# Mutating a nanobody against a DUF7344 protein

An aspartate sits on a helix between a leucine and an arginine, putting grease and both kinds of charge side by side. It marks our site on the target, a DUF7344 domain-containing protein from Halobacteriales. The binder is a nanobody, and everything said here about its binding comes from computed structures, with nothing measured.

Target sequence: MGTDRNGADGIPDVLVDTSIDESVFRALSERPRRYALYVLLDRESIETSELADILTGWLYAAGHGMAGLEEHERVRRDLHHVHLPMLVDAGLVECDEAYTVVELSALRVRVLELLQWSRAYERETSRDVRSTTDYRSGEV

Starting nanobody: QVQLQESGGGLVQAGGSLRLSCAASGNTRILGYLGWYRQAPGKEREFVAAINSRGSTSYADSVKGRFTISRDNAKNTVYLQMNSLKPEDTAVYYCASITGSYWGQGTQVTVSS

The two are predicted to dock like this:
Amino acid sequence: MGTDRNGADGIPDVLVDTSIDESVFRALSERPRRYALYVLLDRESIETSELADILTGWLYAAGHGMAGLEEHERVRRDLHHVHLPMLVDAGLVECDEAYTVVELSALRVRVLELLQWSRAYERETSRDVRSTTDYRSGEV
Amino acid sequence: QVQLQESGGGLVQAGGSLRLSCAASGNTRILGYLGWYRQAPGKEREFVAAINSRGSTSYADSVKGRFTISRDNAKNTVYLQMNSLKPEDTAVYYCASITGSYWGQGTQVTVSS
Repeated sequence: MGTDRNGADGIPDVLVDTSIDESVFRALSERPRRYALYVLLDRESIETSELADILTGWLYAAGHGMAGLEEHERVRRDLHHVHLPMLVDAGLVECDEAYTVVELSALRVRVLELLQWSRAYERETSRDVRSTTDYRSGEV
Repeated sequence: QVQLQESGGGLVQAGGSLRLSCAASGNTRILGYLGWYRQAPGKEREFVAAINSRGSTSYADSVKGRFTISRDNAKNTVYLQMNSLKPEDTAVYYCASITGSYWGQGTQVTVSS
């Protein structure tokens, strides 16, 4: 059994940030889940079908600039079967029973800061997948 | 698209108070988490406080207990009440979406000792 961050082996509790746990880091390990959270930070609530449309555009824009029906179906399927359940399990989103609507949970400050840093990092390393909004409105 | 406009900055003595406002216009249906950030000369922009559309709040440790973020959804306005101001609170304060997709132009807060 691995060592936990709860400090029994000499790591003080002050070094363990109880605002962020392992499930949050697991949820953030894949691009579709991070992108879903970025959309939800602005929208707070969104239909799953619309979320899938947005994610498909973001995930495929940097490579070939186009996504067809097969790519959209793959994103929708993965969102429903893998990504939304993991986000729910991490306490980051809430969904209805049918996974028709996704709603962002109230986020602790450390999670908000982590997401903000993650978004800034991905924006800086991205090849114009999405324009910044520093001086222009409506560019998402 | 959304426009954010800050107001309420100014010069204040240490121990004093200011209230900042952030008025949002445009497609305000996409305004979920909004926050206040600040940037002092020579420092990186830092998080101050955030509020979601349901009124849930989060604060940086450096301002907790002194600053209060609030929101009036009917007016599409977010407020930052800043009490017990210190010289180290001197900065340009920005209203923004947490993703960084929308930013205001900033308002200067200067706290004199």

Numbering is sequential along each chain, with no antibody scheme. The aspartate is the target's Asp42, flanked by Leu41 and Arg43. The site also includes a loop bearing Glu44, a strand and loop from Glu103 to Leu107, and a helical face from Val109 to Arg123. All three nanobody CDR loops make contact, helped by the framework.

Each variant mutates the running best, which at first is the starting nanobody.

## Variant 1: S53R and S58D

In CDR2, Ser53 hydrogen-bonds to the target's Glu44, while Ser58 bonds to the backbone of target Leu107 and rests against Val109. What happens when both become charged?

Prediction: The variant is a far poorer predicted binder, with no reliable placement on the target. Arginine may crowd a short polar contact, or aspartate may pair badly with the backbone.

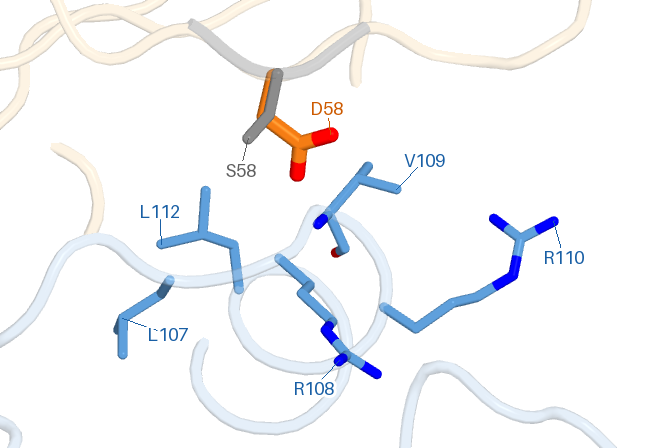
S58D near target Leu107 and Val109, with the old side chain gray, the new one orange and target residues blue. Here and below, any dashes link polar atoms that lie close in one sampled model; the text goes by what most predictions agree on, which may be fewer bonds.

## Variant 2: S53D and I98G

Ser53 bonds to the target's Glu44, and Ile98 of CDR3 leans on the target's Leu41. How do aspartate and glycine fare in their places?

Prediction: They make a much poorer predicted binder, whose position is uncertain. Aspartate could repel Glu44, while glycine gives up a hydrophobic side chain and may loosen the loop.

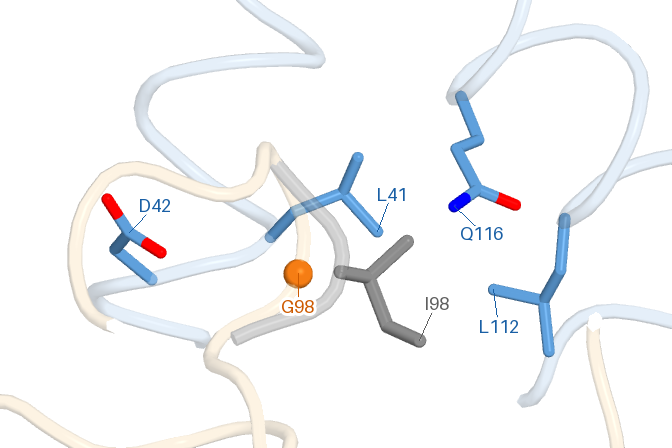
I98G with target Leu41, Leu112 and Gln116.

## Variant 3: T99L and G100L

Thr99 lies against the target's Tyr38 and Leu41 and hydrogen-bonds to Asp42 and, through its backbone, Arg123. Gly100 only grazes that arginine. What do two leucines do here?

Prediction: This is a far poorer predicted binder, lacking a dependable pose. Leucine has no hydroxyl to offer Asp42, and the added bulk may distort CDR3.

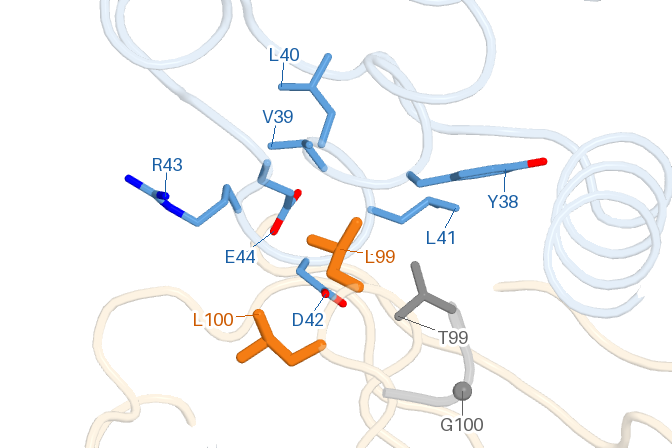
T99L and G100L with target Tyr38, Leu41 and Asp42.

## Variant 4: I98M and T99S

Ile98 and Thr99 both touch the target's Leu41, and Thr99 bonds to Asp42. What follows from a flexible methionine and a smaller hydroxyl-bearing residue?

Prediction: The result is a better predicted binder and the new running best. Met98 lies against target Leu112. Ser99 keeps the Leu41 and Asp42 contacts and bonds to target Arg119, while the binder's Ser101 gains bonds to Arg119 and Arg123. The binder's Arg54 loses its salt bridge to Glu44. CDR3 may sit better against the helix, though neither mutation can be credited alone.

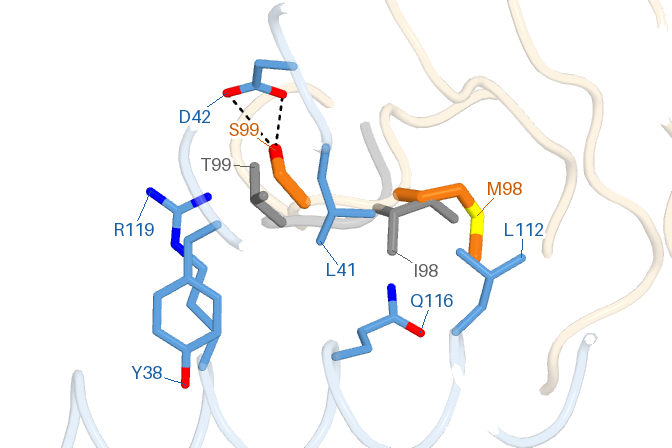
I98M and T99S with target Leu41, Asp42, Leu112 and Arg119.

## Variant 5: M98V and S101D

Met98 touches the target's Leu112, and Ser101 hydrogen-bonds to its Arg119 and Arg123. Where do valine and aspartate take the design?

Prediction: They give a far better predicted binder, which becomes the running best. Val98 keeps the Leu112 contact and adds a backbone hydrogen bond to target Gln116. Asp101 forms salt bridges with both arginines, although it lies near the like charge of Asp42, and the binder's Arg54 regains its bridge to Glu44. A compact fit at 98, charge pairing at 101, or both may be responsible.

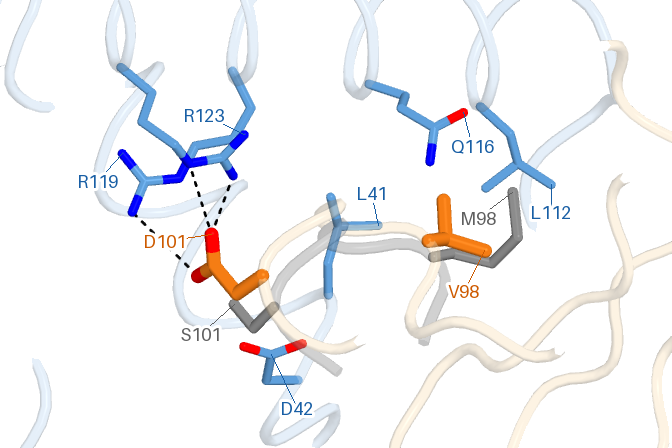
M98V and S101D with target Leu112, Gln116, Arg119 and Arg123.

## Variant 6: I30K and D101Q

Ile30 of CDR1 rests on the target's Arg43, and Asp101 pairs with its Arg119 and Arg123. What if the first gains a charge and the second loses one?

Prediction: We get a poorer predicted binder. Lys30 only brushes Asp42 and Arg43, and Gln101 makes a hydrogen bond to Arg119 in place of the salt bridges. The binder's Ser58 picks up contact with Val109. The cost may lie in weaker packing at 30, a positive charge beside Arg43, or the change at 101.

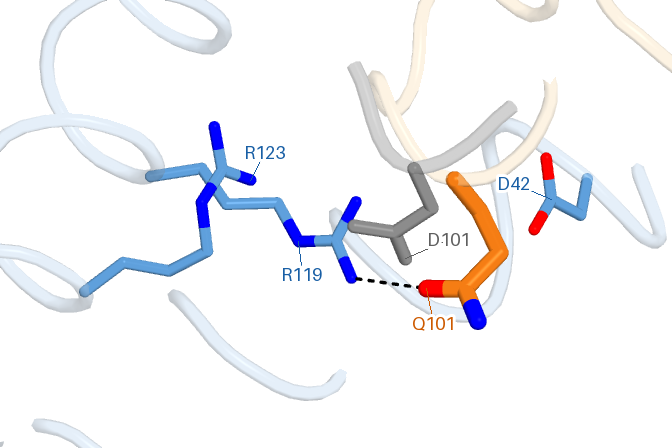
D101Q with target Asp42, Arg119 and Arg123.

## Variant 7: G32M and Y33F

Gly32 and Tyr33 bond backbone to backbone with the target's Asp42 and Leu41, respectively. Tyr33 also nestles among target Leu104, Leu107 and Leu112 and bonds to the Leu107 backbone. How does a more hydrophobic pair do?

Prediction: It yields a far poorer predicted binder with no trustworthy pose. A side chain at 32 may push the backbones apart, and phenylalanine lacks the hydroxyl that presumably reaches Leu107.

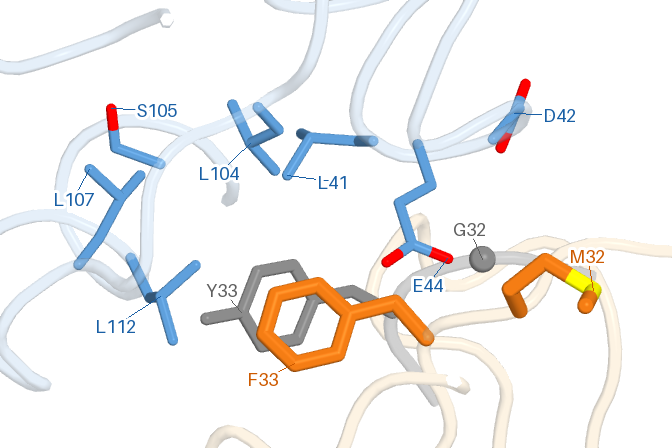
G32M and Y33F with target Leu41, Asp42, Leu104 and Leu107.

## Variant 8: S53T and D101S

Ser53 bonds to the target's Glu44, and Asp101 bridges to its Arg119 and Arg123. What changes with threonine at 53 and serine back at 101?

Prediction: The variant is about as good a predicted binder, and the running best stays. Thr53 preserves the Glu44 bonds and adds packing. Ser101 bonds to Arg119, and the binder's Gly100 backbone to Arg123. The salt bridges at 101 therefore seem dispensable, unless these new contacts make up for them.

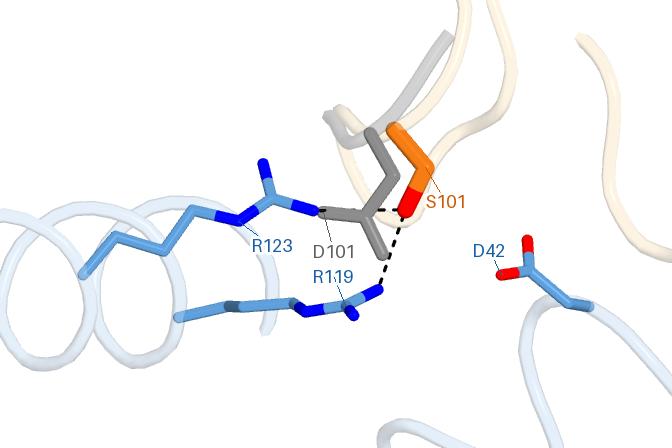
D101S with target Asp42, Arg119 and Arg123.

## Variant 9: Y33F and Y59M

Tyr33 sits among the target's leucines and bonds to the Leu107 backbone, whereas Tyr59 of CDR2 scarcely meets target Val109. What comes of replacing both tyrosines?

Prediction: Again we have a much poorer predicted binder that cannot be placed with confidence. Y33F is shared with variant 7, which points to the lost hydroxyl, though it is never tested alone.

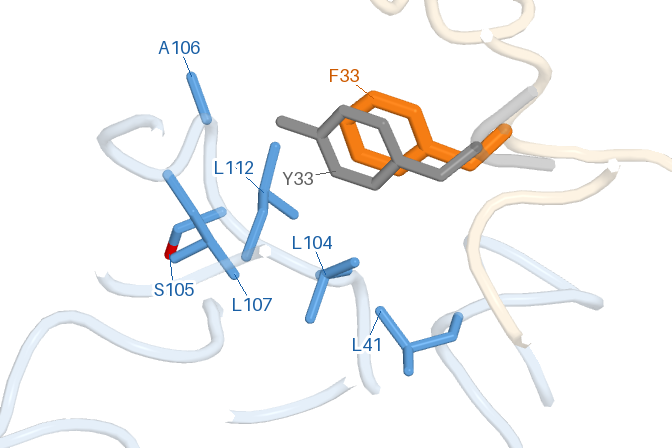
Y33F with target Leu41, Leu104, Leu107 and Leu112.

## Variant 10: N52L and S58F

Asn52 lies against the target's Glu44, and Ser58 bonds to its Leu107 backbone. What do hydrophobic side chains make of these positions?

Prediction: A far poorer predicted binder results, with its docking unresolved. Phenylalanine cannot replace serine's hydrogen bond, and leucine is probably a poor neighbor for a carboxylate.

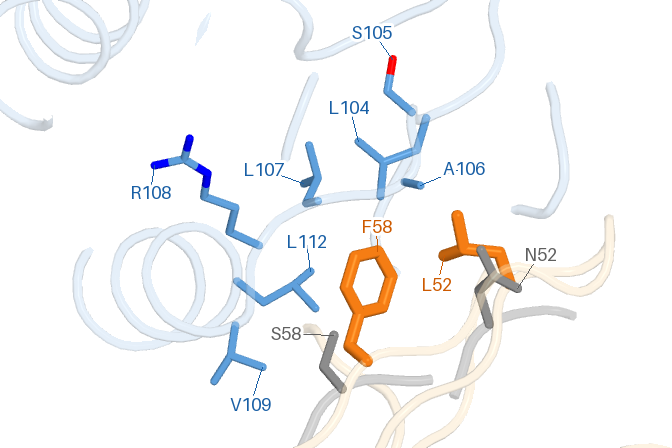
N52L and S58F with target Leu104, Leu107 and Val109.

## Variant 11: G32Y and D101E

Gly32 pairs with the backbone of the target's Asp42, and Asp101 with its Arg119 and Arg123. What is the effect of a ring at 32 and a longer acid at 101?

Prediction: This too is a far poorer predicted binder, without a settled pose. Glutamate keeps the charge, so suspicion falls on crowding at 32, as in variant 7, although the extra length at 101 may also matter.

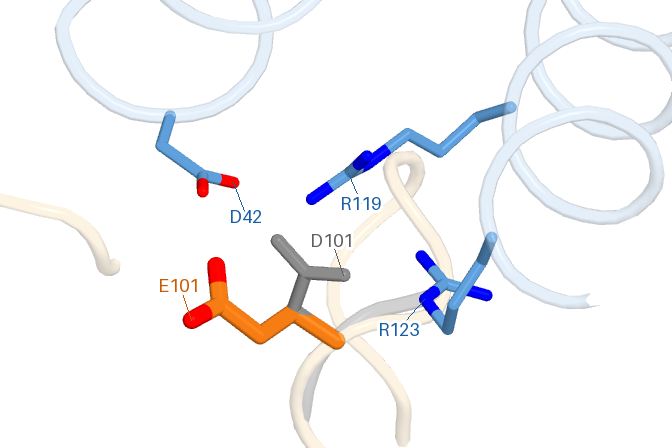
D101E with target Asp42, Arg119 and Arg123.

## Variant 12: S97Y and V98L

Ser97 makes only glancing contact with the target's Asp42 and Gln116. Val98 touches target Leu112 and bonds through its backbone to Gln116. How does the design respond when both grow?

Prediction: It becomes a much poorer predicted binder with no clear placement. Position 98 has already accepted isoleucine and methionine, so the bulky tyrosine at 97 is the likelier problem.

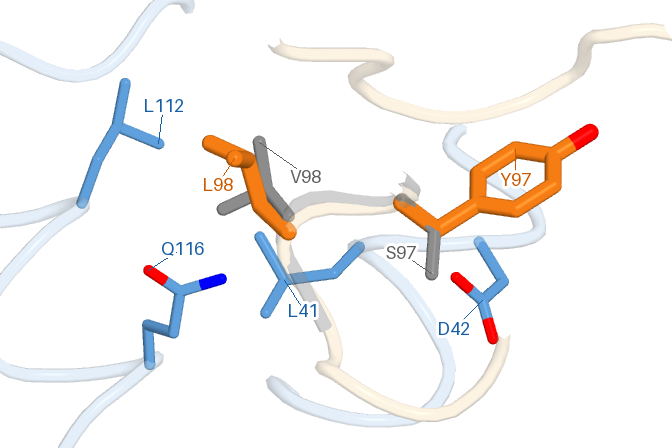
S97Y and V98L with target Asp42, Leu112 and Gln116.

## Variant 13: N52R and Y59N

Asn52 rests against the target's Glu44, and Tyr59 skims its Val109. What do arginine and asparagine bring?

Prediction: The pair produces a far poorer predicted binder. Arg52 touches target Leu104 and bonds to the backbones of Leu104 and Ser105, while Asn59 remains marginal. However, the binder's Tyr33 loses its bonds to Leu41 and Leu107, and Arg54 loses its bond to Leu104. The long arginine seems to gain its contacts by displacing more valuable ones.

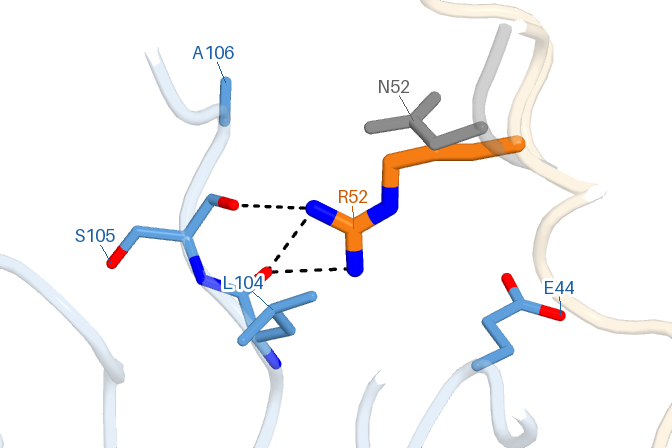
N52R with target Glu44, Leu104 and Ser105.

## Variant 14: N52D and S58D

Asn52 adjoins the target's Glu44, and Ser58 bonds to its Leu107 backbone. How do two aspartates compare?

Prediction: They make a far poorer predicted binder, and no convincing pose emerges. Asp52 may repel Glu44. Asp58, also present in variant 1, normally cannot donate a side-chain hydrogen bond as serine can.

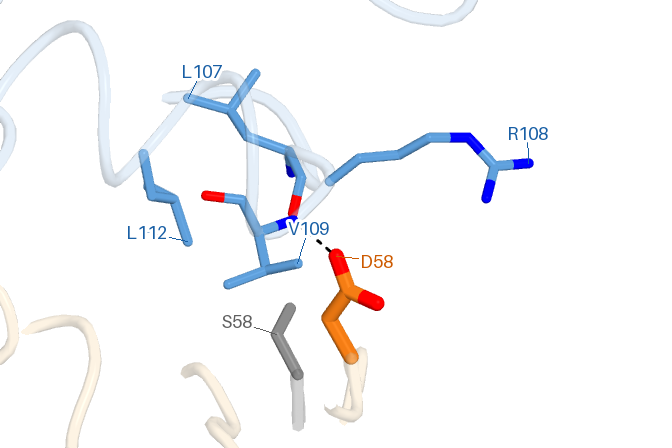
S58D with target Leu107, Val109 and Leu112.

## Variant 15: R29Y and L34M

In CDR1, Arg29 hardly touches the target's Asp42 and Arg43, and Leu34 has no stable target contact. What do tyrosine and methionine do in their places?

Prediction: The variant is a better predicted binder and takes over as the running best. Tyr29 lies against Asp42 and Arg43, while Met34 still has no lasting contact. The ring plausibly adds packing and removes a positive charge near Arg43, but Met34 could help indirectly.

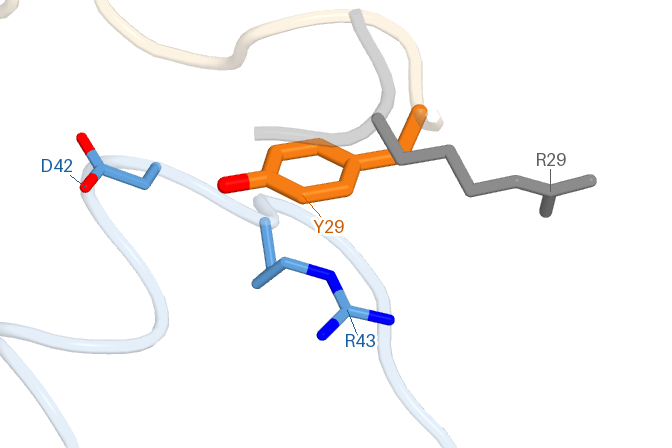
R29Y with target Asp42 and Arg43.

## Variant 16: S97T and D101Y

Ser97 lightly touches the target's Asp42 and Gln116, and Asp101 bridges to its Arg119 and Arg123. What follows from an extra methyl at 97 and a ring at 101?

Prediction: The outcome is a much poorer predicted binder of uncertain pose. Since serine is tolerated at 101, lost charge alone is an unlikely explanation. Crowding at either position is plausible.

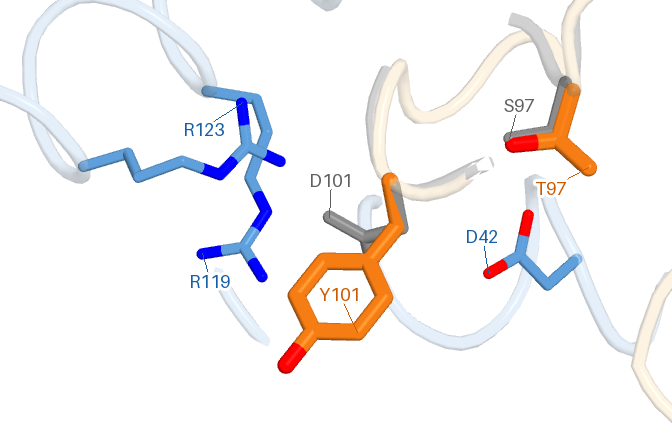
S97T and D101Y with target Asp42, Arg119 and Arg123.

## Variant 17: R54H and Y102M

Arg54 forms salt bridges with the target's Glu44 and Glu103, lies against Glu103 and bonds to the Leu104 backbone. Tyr102 just brushes target Asp42. How do histidine and methionine fare?

Prediction: This variant is a far poorer predicted binder. Neither new residue holds a target contact, and the binder's Ser58 loses its bond to Leu107. Histidine, shorter and mostly neutral, probably cannot span the two glutamates.

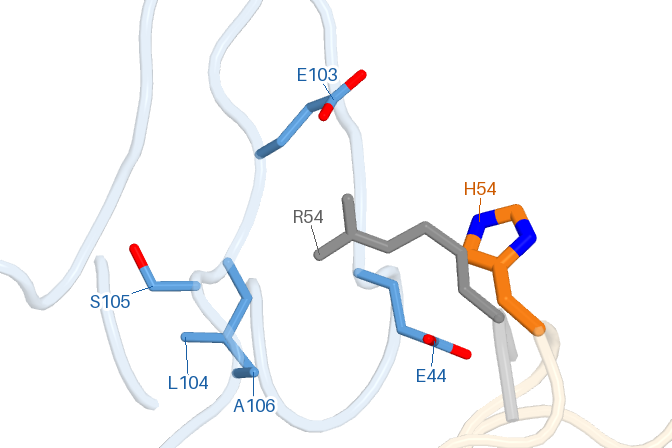
R54H with target Glu44, Glu103 and Leu104.

## What this target wants from a binder

The best design overall is variant 15, a far better predicted binder than the start, with a confidently modelled interface. It carries R29Y, L34M, I98V, T99S and S101D.

Final nanobody: QVQLQESGGGLVQAGGSLRLSCAASGNTYILGYMGWYRQAPGKEREFVAAINSRGSTSYADSVKGRFTISRDNAKNTVYLQMNSLKPEDTAVYYCASVSGDYWGQGTQVTVSS

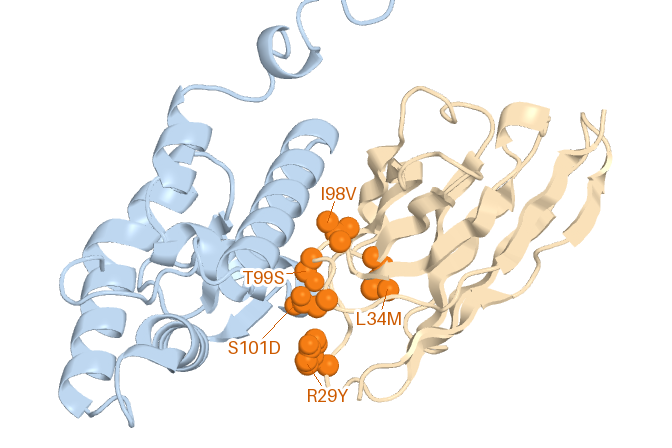
The final complex, with the target pale blue, the binder pale orange and side chains that differ from the start as orange spheres.

Because mutations come in pairs, lessons about single positions remain inferences. In CDR1, the predictions favor Gly32 and Tyr33 paired with the target's backbone at Asp42 and Leu41, the tyrosine also reaching the leucine patch. An aromatic ring at 29 suits target Asp42 and Arg43.

In CDR2, they favor Asn52 and serine or threonine at 53 beside target Glu44, arginine at 54 spanning Glu44 and Glu103, and Ser58 at the Leu107 backbone. The framework's Tyr37 and Phe47, never mutated, meet target Gln116 and Val109.

In CDR3, they favor compact residues: serine at 97, valine at 98 by target Gln116, a hydroxyl at 99 for Asp42, and aspartate or perhaps serine at 101 facing the arginines.

The predictions argue against acids at binder positions 52, 53 and 58, bulk at 32, 52 and 97, and removing the hydroxyls at 33, 58 and 99 or the arginine at 54.